User: The target is a YbjN domain-containing protein from Arthrobacter.

Target sequence: MTSAPEFRDQPSSDDIKAVLRHVFESQIPNYGDYNLVCAVPGGDDAETYYVVGYRWRPAELVFAPFDPETLAGTEAPTAVNSTNLSHTDEVNSGDYEVGTNTGRLFRFRVLSTALLPKNSDGGERRIIEQAGDLEDFSAFLDHFLTLA

Starting minibinder, 74 residues: MSEEERRRRELLRRYVRYRLGRFERMMKKYVAQGNLTAEEGRKSFERFKEIMARMAERYLSNPGFEFPEPPPAQ

Modelled complex:
């Protein structure tokens, strides 16, 4: 059997989304049908990438941090809903902060094209295309603010 | 007031108008789908207008905030 070449092909956006969905769902004990977006770090001071899950009923955000090189989860996800939300802010256009009553802060951006950092092993930067999801997420977030 | 500050205020006005219009359309859609009553949609929109007004004041006080260029009002 010839060894398949290690294609330097980038995984497709759909391939990456499937991996990140698995990361999210493997960590959430009660799946619910969450809609997912990939969030990149908000501003120069933030370093964390998240899979952000959101659902309309009951209204909830779930922040699942992941390593953008390996696509593996890095910490336990945090759910934010009416019981623990302290604030949501748009720090700059499209650059959000979500805070909890326990002092947790999630600083993030959700872009129509999310560009992951270059792998240490080379190759092209991986891309997540989510323009349609961004529109839906933005509407959710606006609605989420009105429920507090 | 400087020309730069005047420009920022105009961009904020356009941004807020765009956000309010989009939110109103979304609430009407959700009401039409039977997911909200008309009264719930109106209440949500009124709360959102208040939220946008407060955010607008904070953004005017934050010199680092950059407004996106909204779609033209048409």
């Amino acid at each position: 059997m010839t060894s398949a070449p290690e294609f330097r092909d980038q995984p497709s956006s759909d391939d990456i989304k499937a991996v990140l969905r698995h990361v999210f769902e493997s960590q959430i004990p009660n799946y619910g049908d969450y809609n997912l977006v990939c969030a990149v770090p908000g501003g120069d001071d933030a370093e964390t990438y998240y899979v952000v899950g959101y659902r309309w009923r009951p209204a909830e955000l779930v922040f699942a941090p992941f390593d953008p090189e390996t696509l593996a989860g890095t910490e336990a996800p945090t759910a934010v809903n009416s019981t623990n939300l302290s604030h949501t802010d748009e720090v700059n256009s499209g650059d959000y902060e979500v805070g909890t009553n326990t002092g947790r802060l999630f600083r993030f951006r959700v872009l129509s094209t999310a560009l992951l950092p270059k792998n240490s092993d080379g190759g092209e930067r991986r891309i997540i295309e989510q323009a349609g999801d961004l529109e839906d997420f933005s509407a959710f977030l606006d609605h989420f603010l009105t429920l507090a | 007031m400087s020309e730069e500050e005047r420009r920022r205020r105009e961009l904020l006005r356009r941004y807020v108008r765009y956000r309010l219009g989009r939110f109103e359309r979304m609430m009407k859609k959700y009401v039409a789908q039977g997911n909200l009553t008309a009264e719930e949609g109106r209440k949500s929109f009124e709360r959102f207008k208040e939220i946008m007004a407060r955010m607008a004041e904070r953004y005017l006080s934050n010199p680092g905030f950059e407004f996106p260029e909204p779609p033209p009002a048409q």

Where does the binder sit?

Reply: Its two helices and adjoining loops cover a target helix running from Glu135 to Thr146, a strand and loop from Asp89 to Ser93, and a loop carrying Trp56 and Arg57. All structures and effects described here are computed predictions, untested by experiment.

User: What does the swap R47K do in the binder's second helix?

Reply: Predicted affinity is about the same. Arg47 rests against the target's Thr146 and hydrogen-bonds to its backbone. Lysine keeps the packing without that bond, which suggests the bond adds little. The start remains the best design so far.

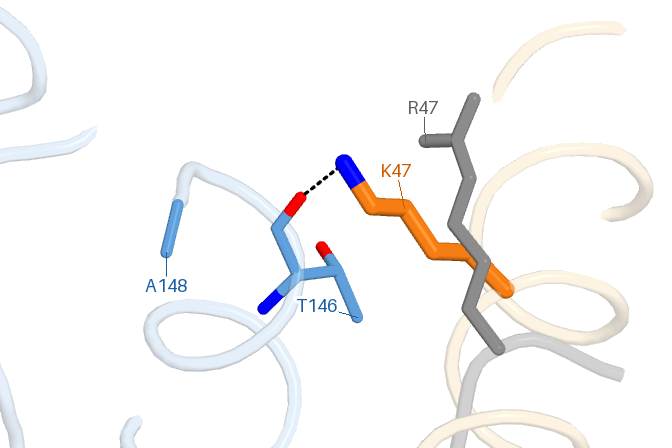
R47K beside target Thr146 and Ala148, with the old side chain gray, the new one orange and target residues blue. These views use one predicted model apiece and draw its polar contacts as dashes; the text goes by what most predictions agree on, which may be fewer bonds.

User: And F48V, next door?

Reply: This design is predicted to bind worse, so Phe48 stays. Its ring lies against the target's Asp142 and Thr146. Valine probably cannot span that surface, though the variant has no reliable pose to confirm this.

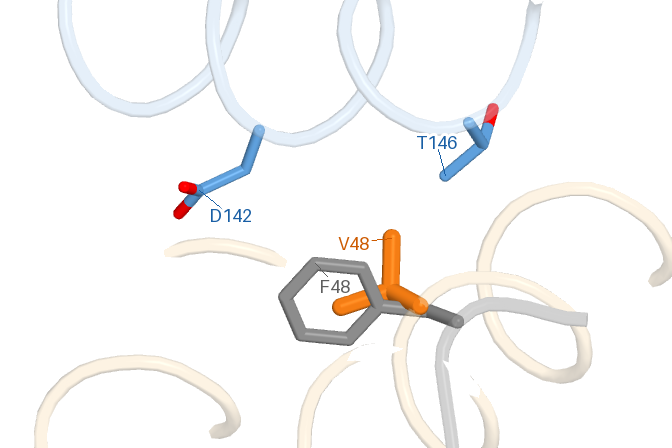
F48V with target Asp142 and Thr146.

User: What about Y30R in the first helix?

Reply: The modelled interaction is essentially unchanged. Like tyrosine, arginine leans on the target's Trp56. It adds a salt bridge to target Asp136, and binder Met26 also reaches Trp56. The cost of pulling charges out of water may offset these gains. Tyr30 is kept.

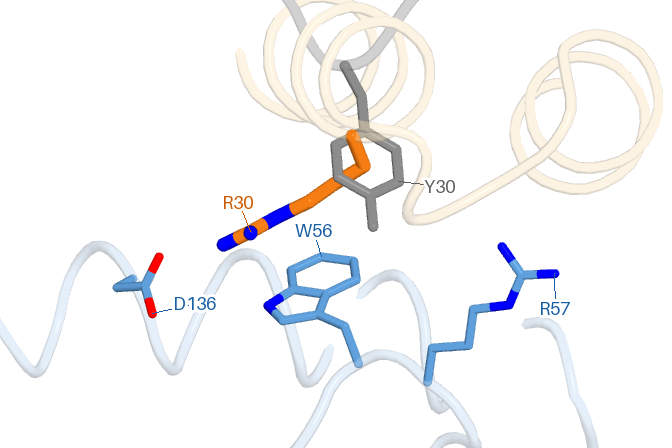
Y30R with target Trp56, Arg57 and Asp136.

User: How do R47Y, Y59S and E66R fare together?

Reply: Predicted affinity is far lower, and none is kept. Originally, binder Arg47 bonds to target Thr146, binder Tyr59 grazes target Glu90, and binder Glu66 makes a backbone hydrogen bond to target Asn92. The new design cannot be placed reliably, and no single swap can be blamed.

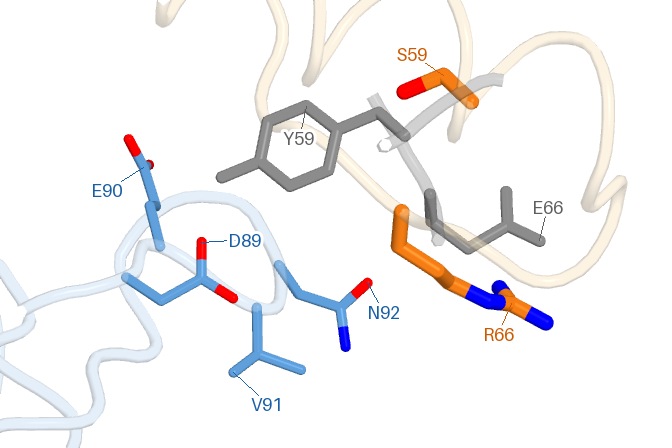
E66R and Y59S with target Asp89, Glu90, Val91 and Asn92.

User: And M27Y with R47N and F48N?

Reply: The combination is expected to reduce affinity and is dropped. Binder Met27 only brushes the target's His143, while binder Arg47 and Phe48 both meet its Thr146. Losing the Phe48 ring would fit the F48V result, but the new contacts are uncertain and the other swaps may contribute.

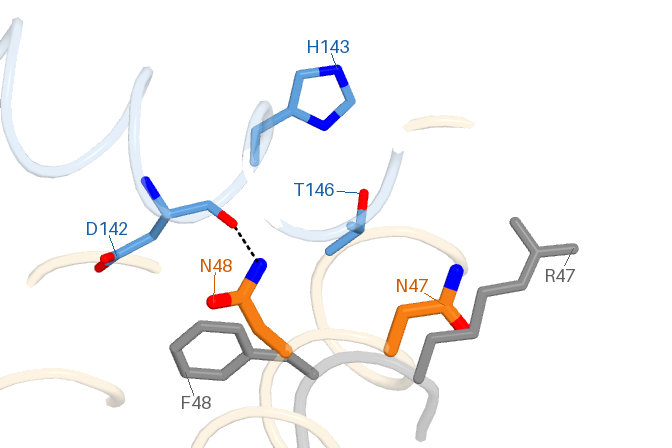
F48N and R47N with target Asp142, His143 and Thr146.

User: What happens with R19N, M27T and P68Q?

Reply: The modelled interaction gets much weaker, so the start still leads. Binder Arg19 forms salt bridges with the target's Glu90 and Asp142, which neutral asparagine cannot do. The swaps also replace Met27, near target His143, and Pro68, against target Ser93. No dependable pose emerges, and their effects cannot be separated.

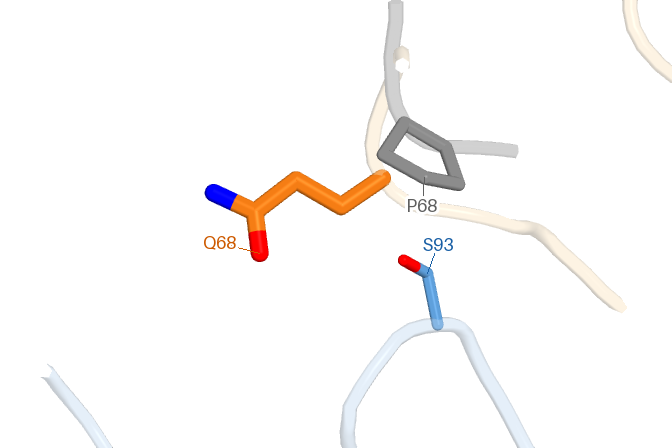
P68Q near target Ser93, with the variant laid onto the earlier design's pose.

User: What does R19H do alone?

Reply: It is predicted to bind far more weakly, and Arg19 stays. From the first helix, arginine links Glu90 on the target's strand to Asp142 on its helix. Histidine's placement is uncertain, but it is shorter and mostly uncharged, so this position appears to need reach and positive charge.

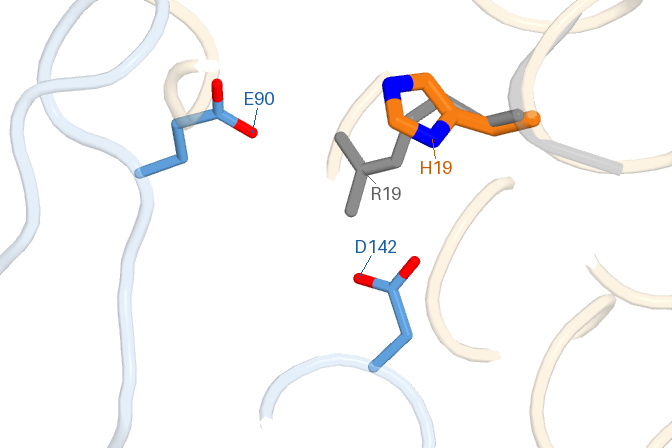
R19H near target Glu90 and Asp142, with the variant laid onto the earlier design's pose.

User: How about I51T in the second helix?

Reply: Predicted affinity is lower, so Ile51 is retained. It nestles against the target's Leu145 and Thr146. The smaller, more polar threonine probably covers this patch less well, although its contacts cannot be assigned with confidence.

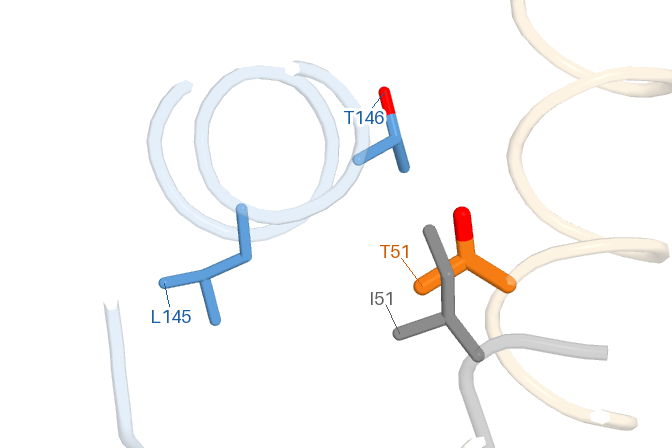
I51T with target Leu145 and Thr146.

User: And F23Y, I51S and R58K together?

Reply: This design is predicted to bind worse and is set aside. In the start, binder Phe23 touches target Asp142 and His143, and binder Arg58 pairs with target Asp89. Serine at position 51 removes nonpolar bulk, as threonine does, but with combined swaps and no trustworthy pose, that is only one possible cause.

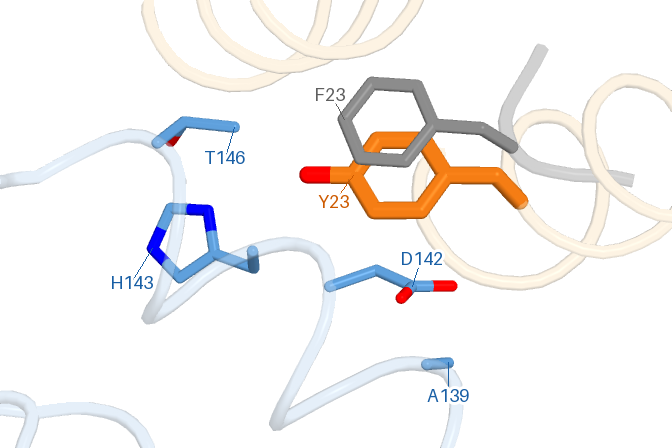
F23Y with target Ala139, Asp142, His143 and Thr146.

User: What does F23L do?

Reply: It is expected to enhance affinity, and this becomes the best design so far. Leucine keeps the ring's contacts with the target's Asp142 and His143, while binder Arg22 gains packing against target Ser138. A smaller hydrophobic side chain may let the first helix settle more comfortably on the target's helix.

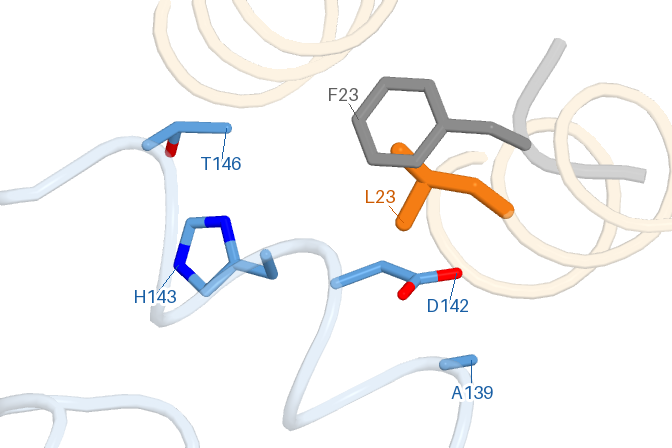
F23L with target Ala139, Asp142, His143 and Thr146.

User: What if M26A is added, one turn along?

Reply: The design is predicted to bind more tightly, and the swap is carried forward with F23L. Methionine lies against the target's Ala139, whereas alanine meets its Trp56. The shift suggests that a compact side chain fits better where these surfaces approach.

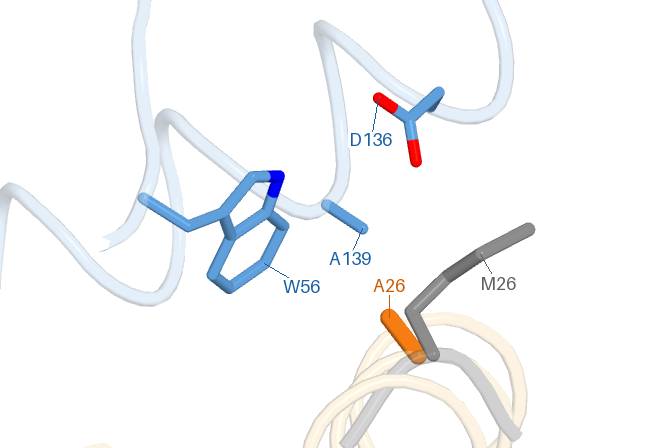
M26A with target Trp56, Asp136 and Ala139.

User: And R25K?

Reply: Predicted affinity hardly moves. Either side chain makes a salt bridge with the target's Glu135, so positive charge seems sufficient here. Binder Tyr18 loses its hydrogen bond to that glutamate at no evident cost. Arg25 stays.

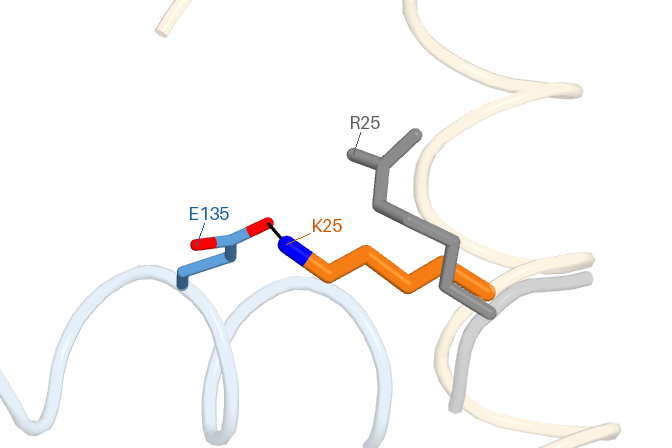
R25K with target Glu135.

User: What about F65Y, in the binder's tail loop?

Reply: It is predicted to bind about as well as the best design so far. Phenylalanine sits against the target's Asn92, while tyrosine only skims its Glu90. The ring's exact placement may matter little, and Phe65 is kept.

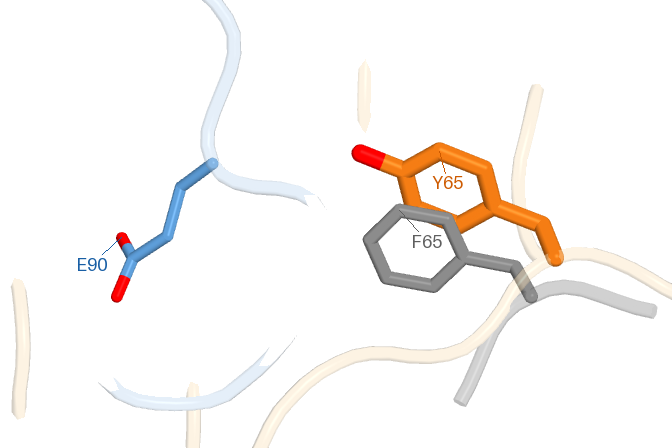
F65Y near target Glu90, with the old binder laid onto the new pose.

User: What does L23F do now that Ala26 is present?

Reply: The modelled interaction gets weaker, so Leu23 stays. Phenylalanine still touches the target's Asp142 and His143, but binder Tyr18, Ala26 and Met27 lose their respective contacts with target Glu135, Trp56 and His143. This supports the idea that the larger ring keeps its helix from seating well.

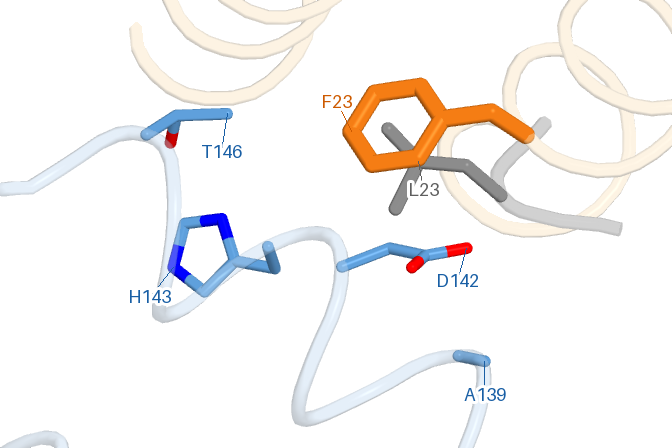
L23F with target Ala139, Asp142, His143 and Thr146.

User: How does Y15E fare in the first helix?

Reply: Predicted affinity is similar, and the swap is not adopted. At this stage Tyr15 only brushes the target's Glu90 and Ser93, and glutamate keeps a faint contact with Ser93. Binder Met55 gains packing on Glu90 and binder Arg58 bonds to its backbone, without a net benefit.

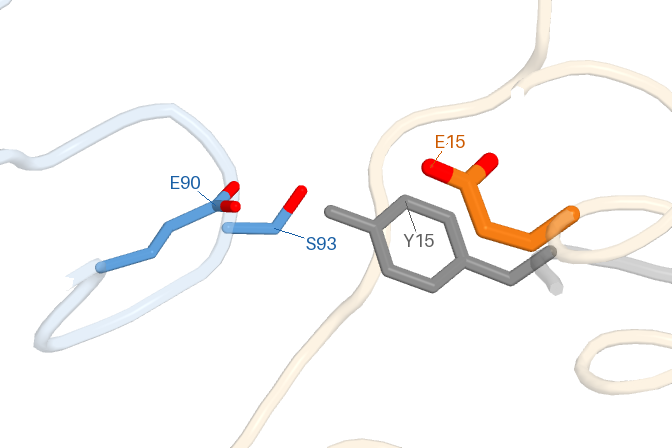
Y15E with target Glu90 and Ser93.

User: And N35I, in the loop between the helices?

Reply: This design is predicted to bind better and becomes the best design so far. Asparagine lightly touches the target's Arg57, and isoleucine is just as loosely placed by its Trp56 and Arg57. Binder Tyr18 loses its bond to target Glu135, and binder Lys29 its salt bridge to target Asp136. The contacts do not explain the gain.

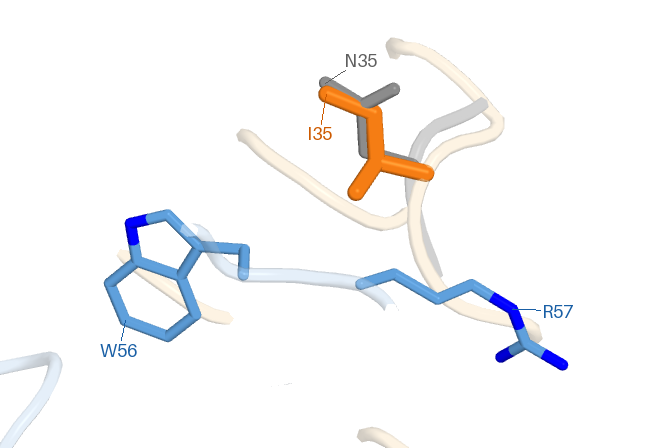
N35I with target Trp56 and Arg57.

User: What about L36V beside it?

Reply: The modelled interaction holds steady. Leucine has glancing contacts with the target's Trp56, Arg57 and His143, and the shorter valine retains only the one with Trp56. Such marginal contacts probably contribute little. Leu36 remains.

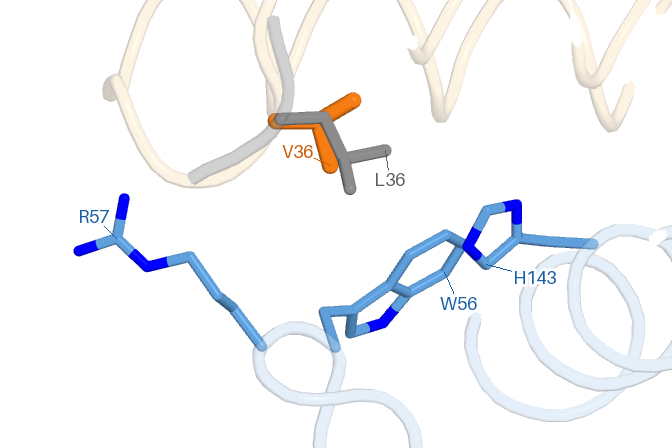
L36V with target Trp56, Arg57 and His143.

User: What do R47K, F67I and P68Y do together?

Reply: Predicted affinity is higher, and all three are kept. Lys47 preserves the packing on target Thr146. In the tail, Ile67 meets target Ser93, whereas Phe67 has no consistent contact, and Tyr68 takes over proline's contact with that serine. Binder Ile35, Arg58 and Phe65 also gain contacts with target Arg57, Glu90 and Val91, respectively. Since R47K alone is neutral in the starting design, the tail swaps are plausible contributors, but neither is isolated.

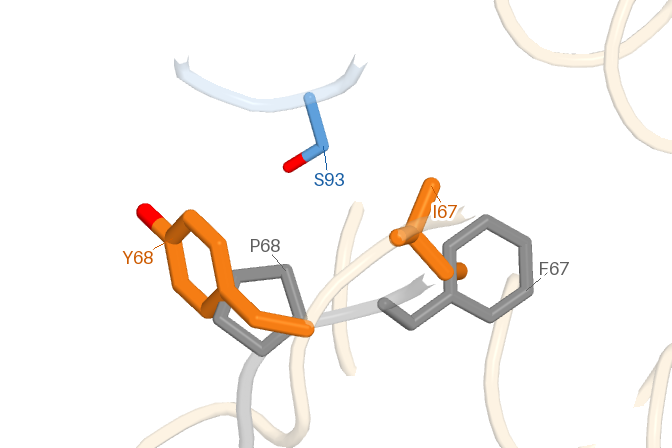
P68Y and F67I with target Ser93.

User: Which design is best overall?

Reply: The one carrying F23L, M26A, N35I, R47K, F67I and P68Y, which is predicted to bind far better than the start.

Its sequence: MSEEERRRRELLRRYVRYRLGRLERAMKKYVAQGILTAEEGRKSFEKFKEIMARMAERYLSNPGFEIYEPPPAQ

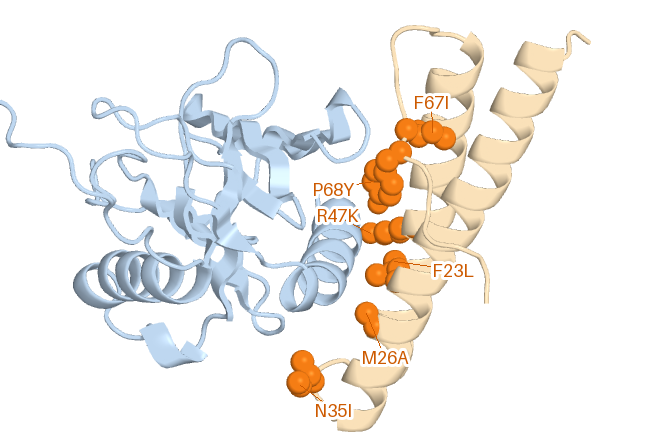
The whole final complex, with the target pale blue, the binder pale orange and side chains that differ from the start as orange spheres.

User: What does this target want from a binder?

Reply: The predictions favor positive side chains facing its acidic residues. The clearest case is binder Arg19, bridging target Glu90 and Asp142. Binder Arg22, Arg25 and Arg58 pair with target Asp142, Glu135 and Asp89, respectively, and lysine serves equally at position 25.

They also favor hydrophobic side chains sized to their place. The binder's Phe48 and Ile51 supply bulk around target Thr146, while its first helix does better with the smaller Leu23 by target His143 and Ala26 by target Trp56. In the binder's loops, Ile35 is favored for unclear reasons, and Ile67 and Tyr68 are supported only as part of a combination.

The binder changes to avoid, according to the predictions, are removing the long positive side chain at 19, shrinking 48 or 51, and placing a bulky ring at 23.